# Substitutions in a minibinder against a sulfonate-binding protein

Our target was the aliphatic sulfonate ABC transporter substrate-binding protein from the Burkholderia cepacia complex.

Target sequence: MRKGHTLRIGYQKGTPLMLLKAQCTLVKPLAARGFDLAWTEFPAGPPLLEAMNAGSIDLGYTGSPPPIFAQAEGSRIVYLAAEPAGPHNEAIVVPDGSPLKTVADLKGRTVAFARGSSSNYLIVAALEKAGLKYADVKPAFLMPADARAAFEGGKVDAWVIWGPYLAVVQQTLGVRTIADYSSGIVQPFSFFLGAQDFAKAHPDALSDVLSAVARGDA

Starting binder: EDFFISKSNKFLIDDLPSLLVKDKKQIIKFAKSGKYSKDLIDKVQKFFKSVEEIASDEKFRKKIK

The predicted pose of the binder on its target:
């Protein structure tokens, strides 16, 4: 019978918390502490942190920019841990048949990405390294599913995307990567974040989650 | 306010303030070049000022640990 304690976890596809959900290794440890688990999937970091700020989730994992902006705006969110991103986890892609070959070729082009995400950070940093300004491109602020539809339908010239979304389009043939983290553009980290009041009240529950993630990363 | 851990929190954030400071220049450029308000950009700059103080403050770092 439930006790009224719930640990509400927000995750994105292809991230450590999704893998942990699939492993089901938290159920017994958290039940021993009087918690059941609730999982919510988010399309990107910004909506995940909006939900955390609104009191809808207690724990999440995002790239670097979302928690910086959330905390700058006074959200009661705390950093719990950090994890480096792999060099190919996120990329700027174009269709194989595209005449666009370099980041410099994006001048005047329409580029899809989730606003305020790590993809937004990547495109700005890539443009700067190429000697361009963010104003030199036309952003199409779209979440991954809509961005994929626009990209596959030829409605945008390039797409900045991560994780399983990137892997799927790379495997289906027909895209080229024109930039990712391997060129030293940025050194991104991803972060585990907690609602401040929950982290203060239940630090041992969050510690169990982070310990399970650390074992799963092995 | 507390950006990382309350005094009673047992979570490890060793080097997190220093890690965030490494990204400061690129995040501020991102905010200024993007479609963010001047008010938000100012708040991001104030956030990084606070993080830099935490990263350099030996006394505060002892409280986190």
């Amino acid at each position: 019978m439930r006790k009224g304690h719930t640990l509400r976890i927000g995750y994105q596809k292809g991230t450590p918390l999704m893998l942990l959900k699939a492993q089901c290794t938290l159920v017994k440890p958290l039940a021993a502490r009087g918690f059941d688990l609730a999982w919510t999937e988010f399309p990107a970091g910004p909506p995940l942190l909006e939900a955390m700020n609104a009191g809808s989730i207690d724990l999440g994992y995002t790239g670097s920019p979302p928690p910086i902006f959330a905390q700058a705006e006074g959200s009661r969110i705390v950093y719990l841990a950090a994890e480096p991103a792999g060099p190919h986890n996120e990329a700027i892609v174009v269709p194989d048949g595209s005449p666009l070959k370099t980041v410099a070729d994006l001048k005047g082009r329409t580029v899809a990405f989730a606003r305020g995400s790590s993809s937004n950070y990547l495109i700005v940093a890539a443009l700067e390294k190429a000697g361009l300004k963010y104003a030199d491109v036309k952003p199409a602020f779209l979440m991954p599913a809509d961005a994929r539809a626009a990209f596959e339908g030829g409605k945008v010239d390039a797409w900045v995307i991560w994780g399983p979304y990137l892997a799927v389009v790379q495997q289906t043939l027909g895209v080229r990567t024109i930039a990712d983290y391997s060129s030293g553009i940025v050194q991104p980290f991803s972060f585990f974040l907690g609602a401040q009041d929950f982290a203060k009240a239940h630090p041992d529950a969050l510690s169990d989650v982070l310990s399970a993630v650390a074992r799963g990363d092995a | 306010e507390d950006f990382f851990i309350s005094k009673s929190n047992k979570f490890l954030i060793d080097d997190l303030p220093s890690l965030l400071v490494k990204d400061k220049k690129q995040i501020i450029k991102f905010a200024k070049s993007g479609k963010y308000s001047k008010d938000l950009i100012d708040k991001v700059q104030k956030f990084f000022k606070s993080v830099e103080e935490i990263a350099s403050d030996e006394k505060f770092r002892k409280k986190i640990k």

Every structure and binding change you will meet here was predicted by computer, not measured at the bench.

## Design 1: D2E, L16F, S33A, F48R

Binder D2 hydrogen-bonded through its backbone to target Q196, while L16 lay against target A81, A82 and F191, S33 against Y134, and F48 against I68. Grafting these substitutions onto the starting binder, our first reference, greatly loosened its predicted grip. No reliable pose emerged. Crowding at 16 or charge beside target I68 may have contributed.

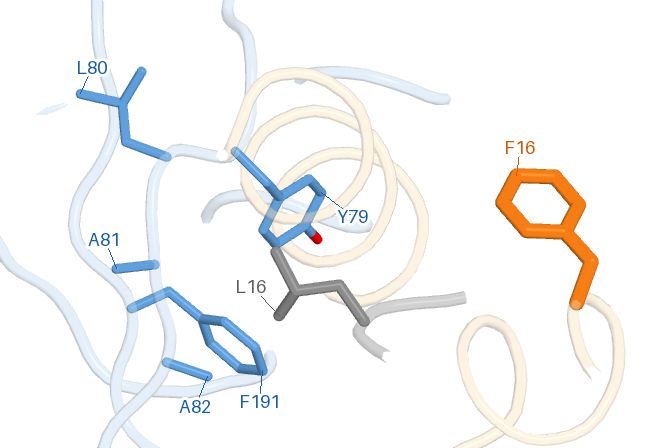
L16F near target Y79, A81, A82 and F191, with old side chains gray, new ones orange and target residues blue. Each close-up shows one of several predicted models, with close polar atoms joined by dashes; the text goes by what most predictions agree on, which may be fewer bonds.

## Design 2: D2F, I5D

Binder D2 had its backbone bond to target Q196, and I5 grazed target Y79. This pair was predicted to bind more tightly, and became the reference. F2 only brushed target Q71 and D5 made no lasting contact, but binder I13 took over target A81 and A82 from L16 and reached Y79. Perhaps the loop settled better.

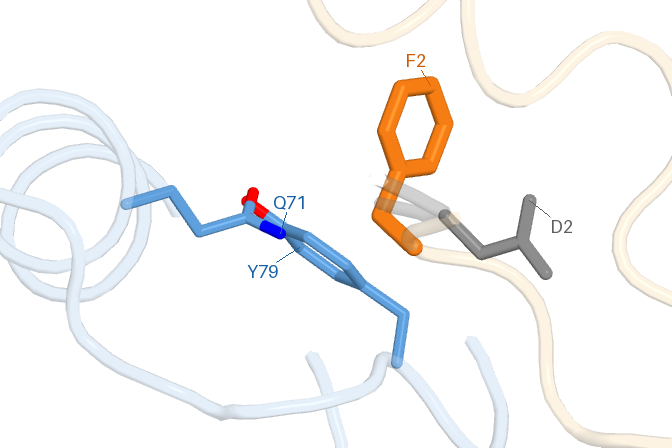
D2F with target Q71 and Y79.

## Design 3: K10S, Q26E

Binder K10 skimmed target S211, while Q26 rested on target Y121, V124 and A125 and hydrogen-bonded to E128. With these two, the binder ended up binding far worse in the prediction. The pose moved, and neither new residue held a contact. Target E128 may have repelled the new glutamate.

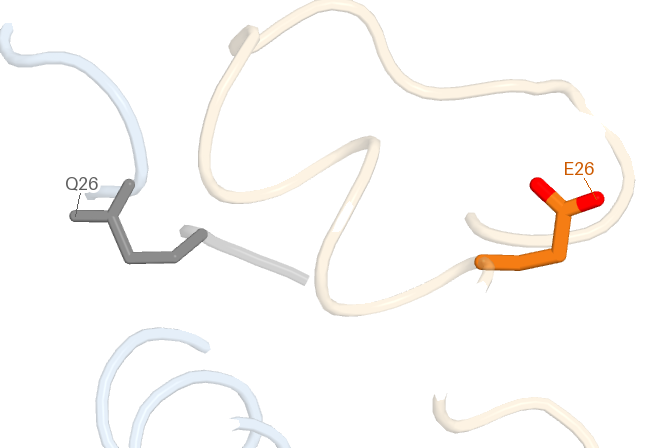
Close-up of Q26E on the binder.

## Design 4: F3L, F30I, K35Y, K43M

Binder F30 nestled among target P65, F69, G116, N120, Y121, V124 and Y134. Binder F3 grazed target Y79, K43 met A72, and K35 touched F141 and bonded through its backbone to R115. This form was predicted to grip much less tightly. Its placement was uncertain, possibly because isoleucine could not fill the ring's space at 30.

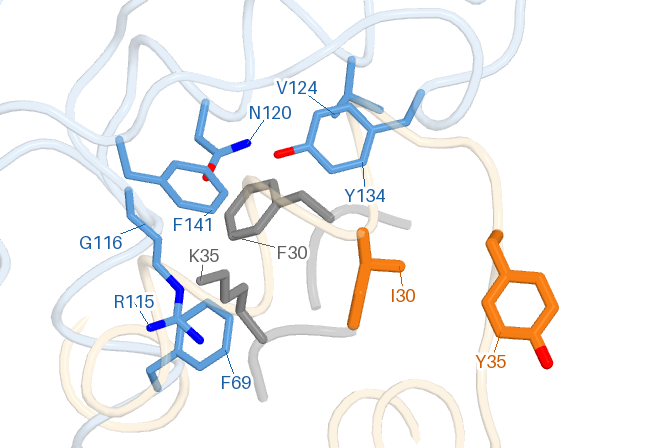
F30I and K35Y near target F69, R115, V124 and F141.

## Design 5: F3L, L16F, D23P, F30V

Beyond the F3 and F30 contacts we just saw, binder L16 touched target Y79 and F191, and D23 hydrogen-bonded to target S64 and met Y121 and P188. With this set, the modelled complex weakened sharply and had no dependable pose. Valine probably left a hollow, and proline may have disrupted the first helix.

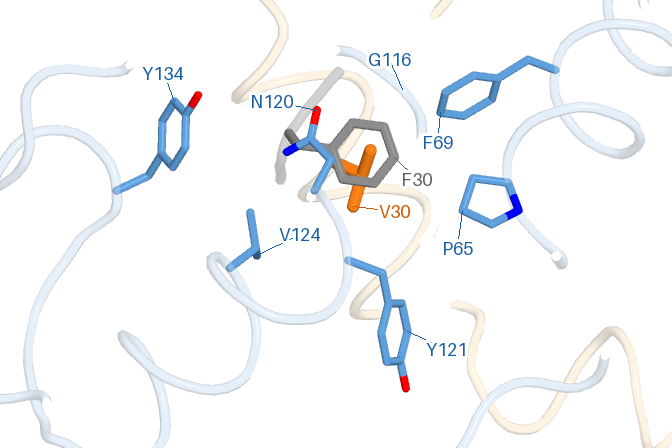
F30V among target P65, F69, Y121 and V124.

## Design 6: K35W, V44M

Binder K35 engaged target R115 and F141, and V44 sat against target F69 and A72. In predicted binding, this was a long step backward. The binder could not be placed reliably, perhaps because one or both larger side chains lacked room.

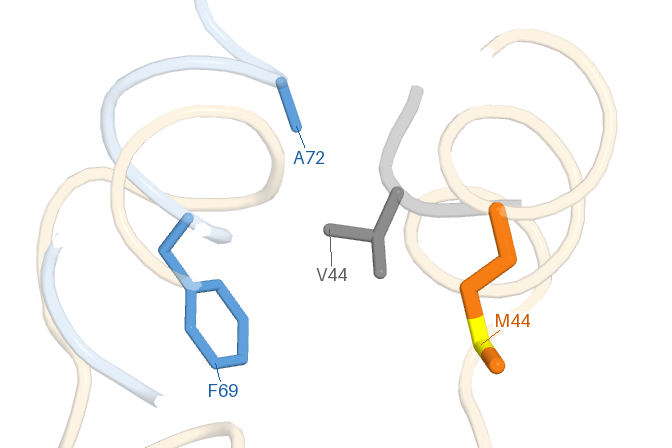
V44M beside target F69 and A72.

## Design 7: F2Q, V44Y

Binder F2 brushed target Q71, and V44 again started against target F69 and A72. Adding these to the reference greatly loosened its computed hold, leaving no trustworthy pose. Two enlargements at 44 now suggested a cramped site, though neither came alone.

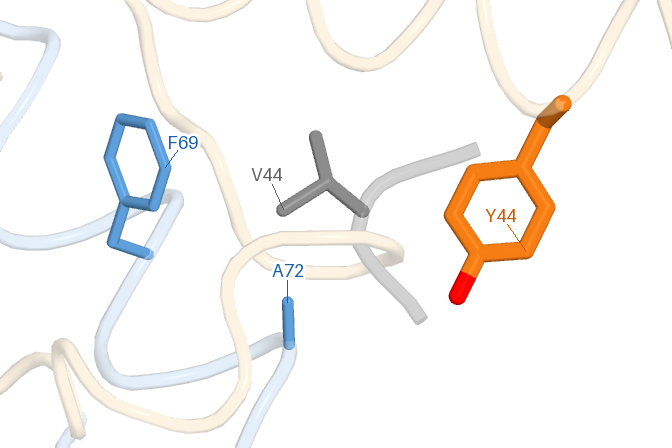
V44Y beside target F69 and A72.

## Design 8: F4G, A31H, K35Y, F47L

Binder F4 leaned on target L80 and A199, A31 on F69, K35 on R115 and F141, and F47 on I68, Q71 and A72. This variant was expected to be far looser than the reference. No clear pose formed. Removing two rings plausibly cost hydrophobic packing, and histidine may have crowded target F69.

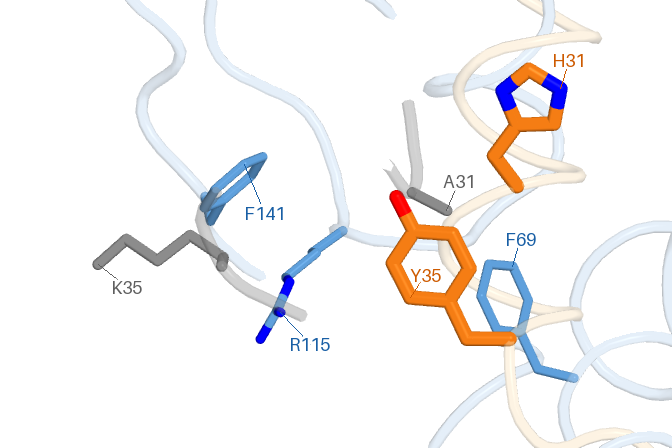
K35Y and A31H near target F69, R115 and F141.

## Design 9: F2V, F4L, K22R, F30R

Binder F2 grazed target Q71, F4 covered L80 and A199, K22 skimmed Y121, V186 and F189, and F30 filled the pocket by F69. As for this combination, predicted binding ended up much worse, with the pose unresolved. Burying arginine's charge in that largely nonpolar pocket was one likely cost.

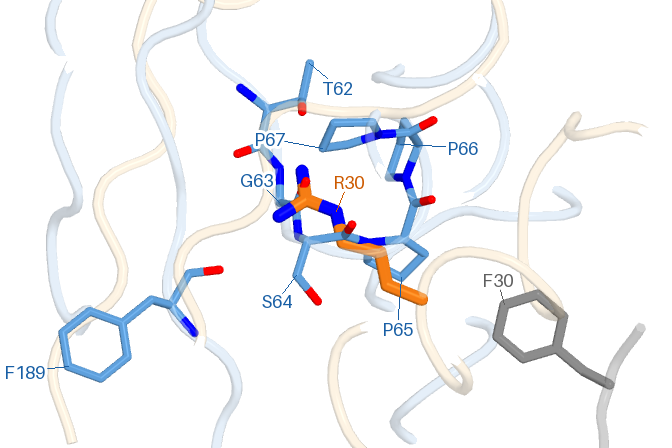
F30R with target S64, P65 and F189.

## Design 10: F2Y, F3L, F11I, L40Y

Binder F2 and F3 lightly touched target Q71 and Y79, respectively, while F11 met target L210 and L40 met F69 and E73. This version gripped far less tightly in the model and found no convincing pose. Tyrosine may have been too bulky at 40, but we could not separate the four changes.

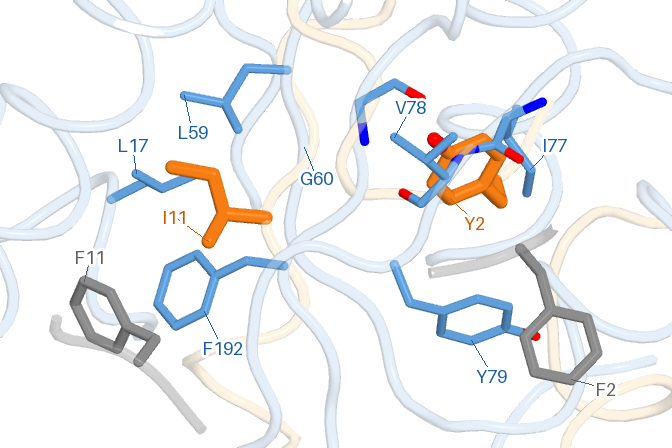
F2Y and F11I with target I77, Y79 and F192.

## Design 11: K7I, K35R

Binder K7 had no lasting partner, while K35 engaged target R115 and F141. Owing to this pair, the predicted complex weakened. Yet R35 kept both interactions and I7 remained free, so the contacts did not explain the decline.

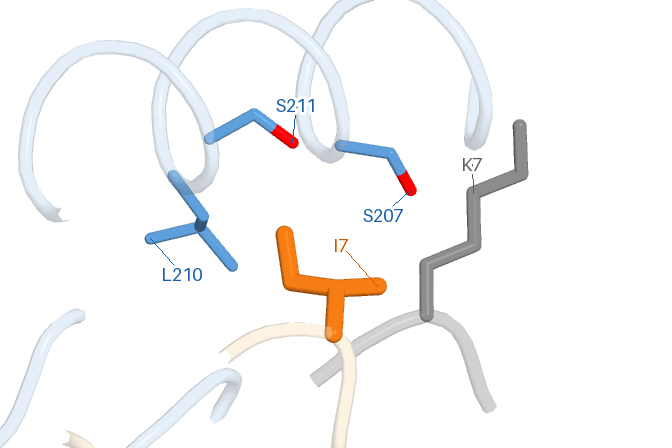
K7I near target S207, L210 and S211.

## Design 12: D5N, F48L

Binder D5 made no regular contact, and F48 rested on target I68. In terms of computed binding, this fell far behind the reference. No firm pose survived. As in design 1, losing the ring at 48 may have cost packing against the target or within the binder.

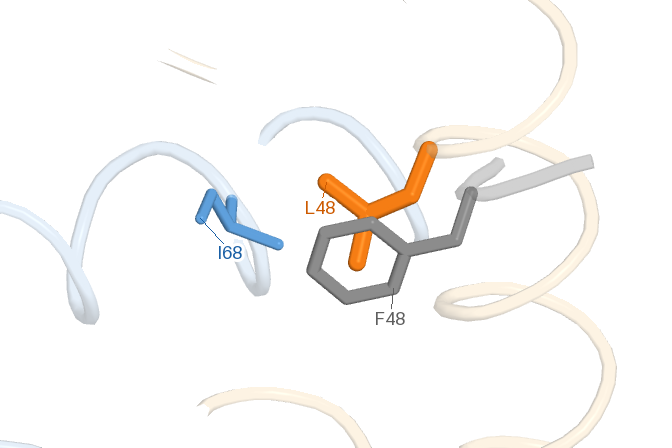
F48L beside target I68.

## Design 13: K22E, K25N, K35A, K43Q

Binder K22 skimmed target Y121, V186 and F189, K25 formed a salt bridge with E128, K35 engaged R115 and F141, and K43 met A72. Grafting these on loosened the predicted grip greatly. The binder shifted, and all four positions lost contact. Shedding positive charge near target E128 may have mattered.

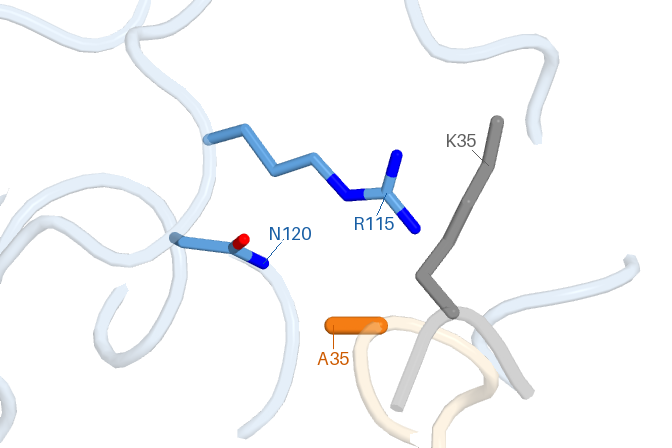
K35A with target R115 and N120.

## Design 14: L16I, D23I, Q26S, R61E

Binder L16 touched target Y79 and F191. Binder D23 and Q26 hydrogen-bonded to target S64 and E128, respectively, and both met Y121, while R61 had no steady partner. This set was predicted to be tighter, and became the reference.

In a shifted pose, binder I16 added target A81, I23 lay on P188 and F189, and S26 met Y121 and V186. Binder E61 stayed free, while L12 gained target A81 and F192. Nonpolar packing apparently outweighed the lost hydrogen bonds.

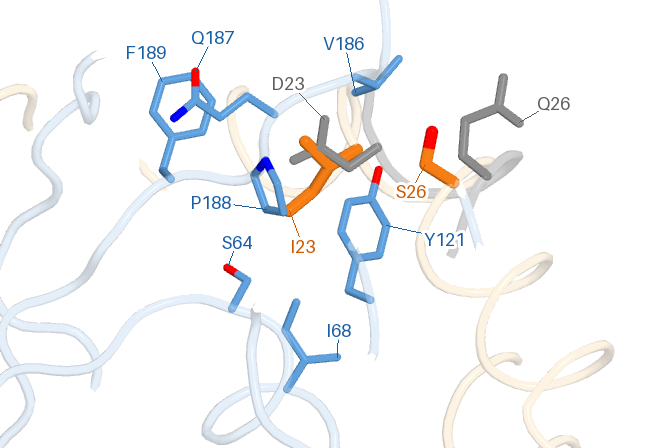
D23I and Q26S near target Y121, V186, P188 and F189.

## Design 15: N9Q, I27H, S33N, L40M

Binder N9 grazed target L210 and A214, I27 lay against P65, I68 and Y121, S33 skimmed V124 and Y134, and L40 met F69 and E73. With these, the binder ended up with better predicted binding and became the reference.

Binder H27 kept those neighbors and added a hydrogen bond to target S64, perhaps replacing the one D23 had made. Binder Q9 settled onto target A214, M40 kept leucine's partners, and N33 stayed peripheral. No substitution could take sole credit.

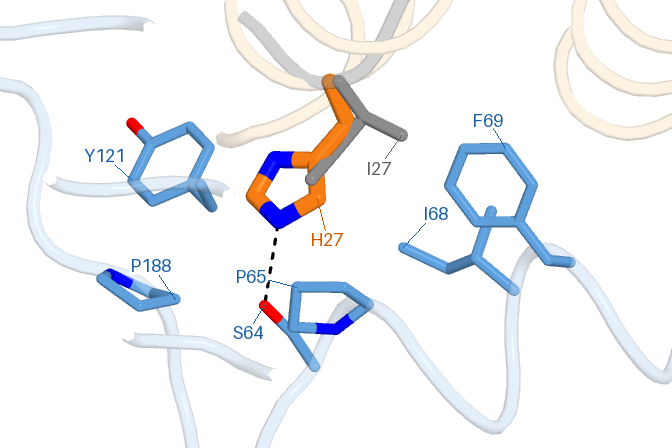
I27H among target S64, P65, I68 and Y121.

## Design 16: E1L, L20A, K29E, K43R

Binder E1 bonded through its backbone to target Q196, L20 covered I68, Y79 and F191, K29 formed a salt bridge with E128, and K43 met A72. This form was predicted to hold much less tightly and lacked a credible pose. Alanine probably left a cavity, while glutamate would face the like charge of target E128.

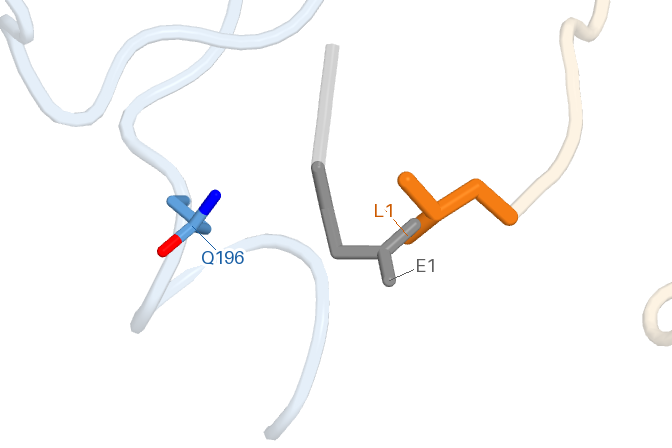
E1L beside target Q196.

## What the predictions favor

The best binder was design 15, which also carried the substitutions from designs 2 and 14. Its predicted binding was far better than at the start, with a confidently modelled interface.

Final binder: EFFFDSKSQKFLIDDIPSLLVKIKKSHIKFAKNGKYSKDMIDKVQKFFKSVEEIASDEKFEKKIK

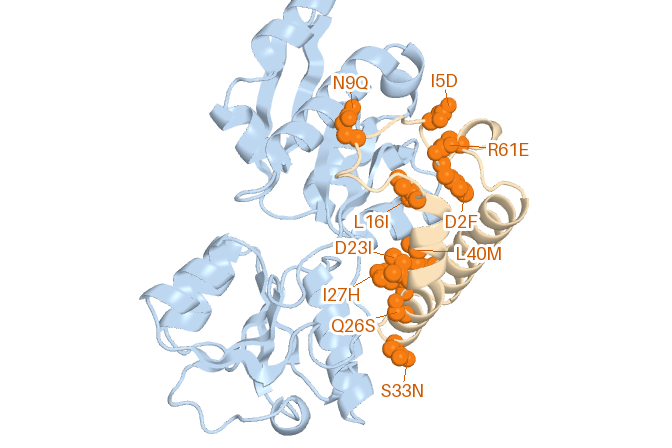
The final complex, with target pale blue, binder pale orange and side chains changed from the start as orange spheres.

So what did this target want? The predictions favored broad hydrophobic cover, with binder L12, I13, I16, L19, L20 and I23 spread over the target strands bearing Y79, A81 and F191 and the neighboring F189. Backbone bonds from binder F2, F4 and I13 secured the edge at target Y79 and A82. Around target I68 and F69, they favored phenylalanine at binder 30, 47 and 48, compact residues at 31 and 44, and methionine or leucine at 40. Polar groups suited specific partners: binder H27 with target S64, and K29 with E128.

Substitutions always came in groups, so the cautions are inferences. The predictions argued against shrinking binder L20 or replacing those three phenylalanines, adding bulk at 31 or 44, putting proline in the first helix, and placing acids near target E128. Every design that replaced binder K35 also fared worse.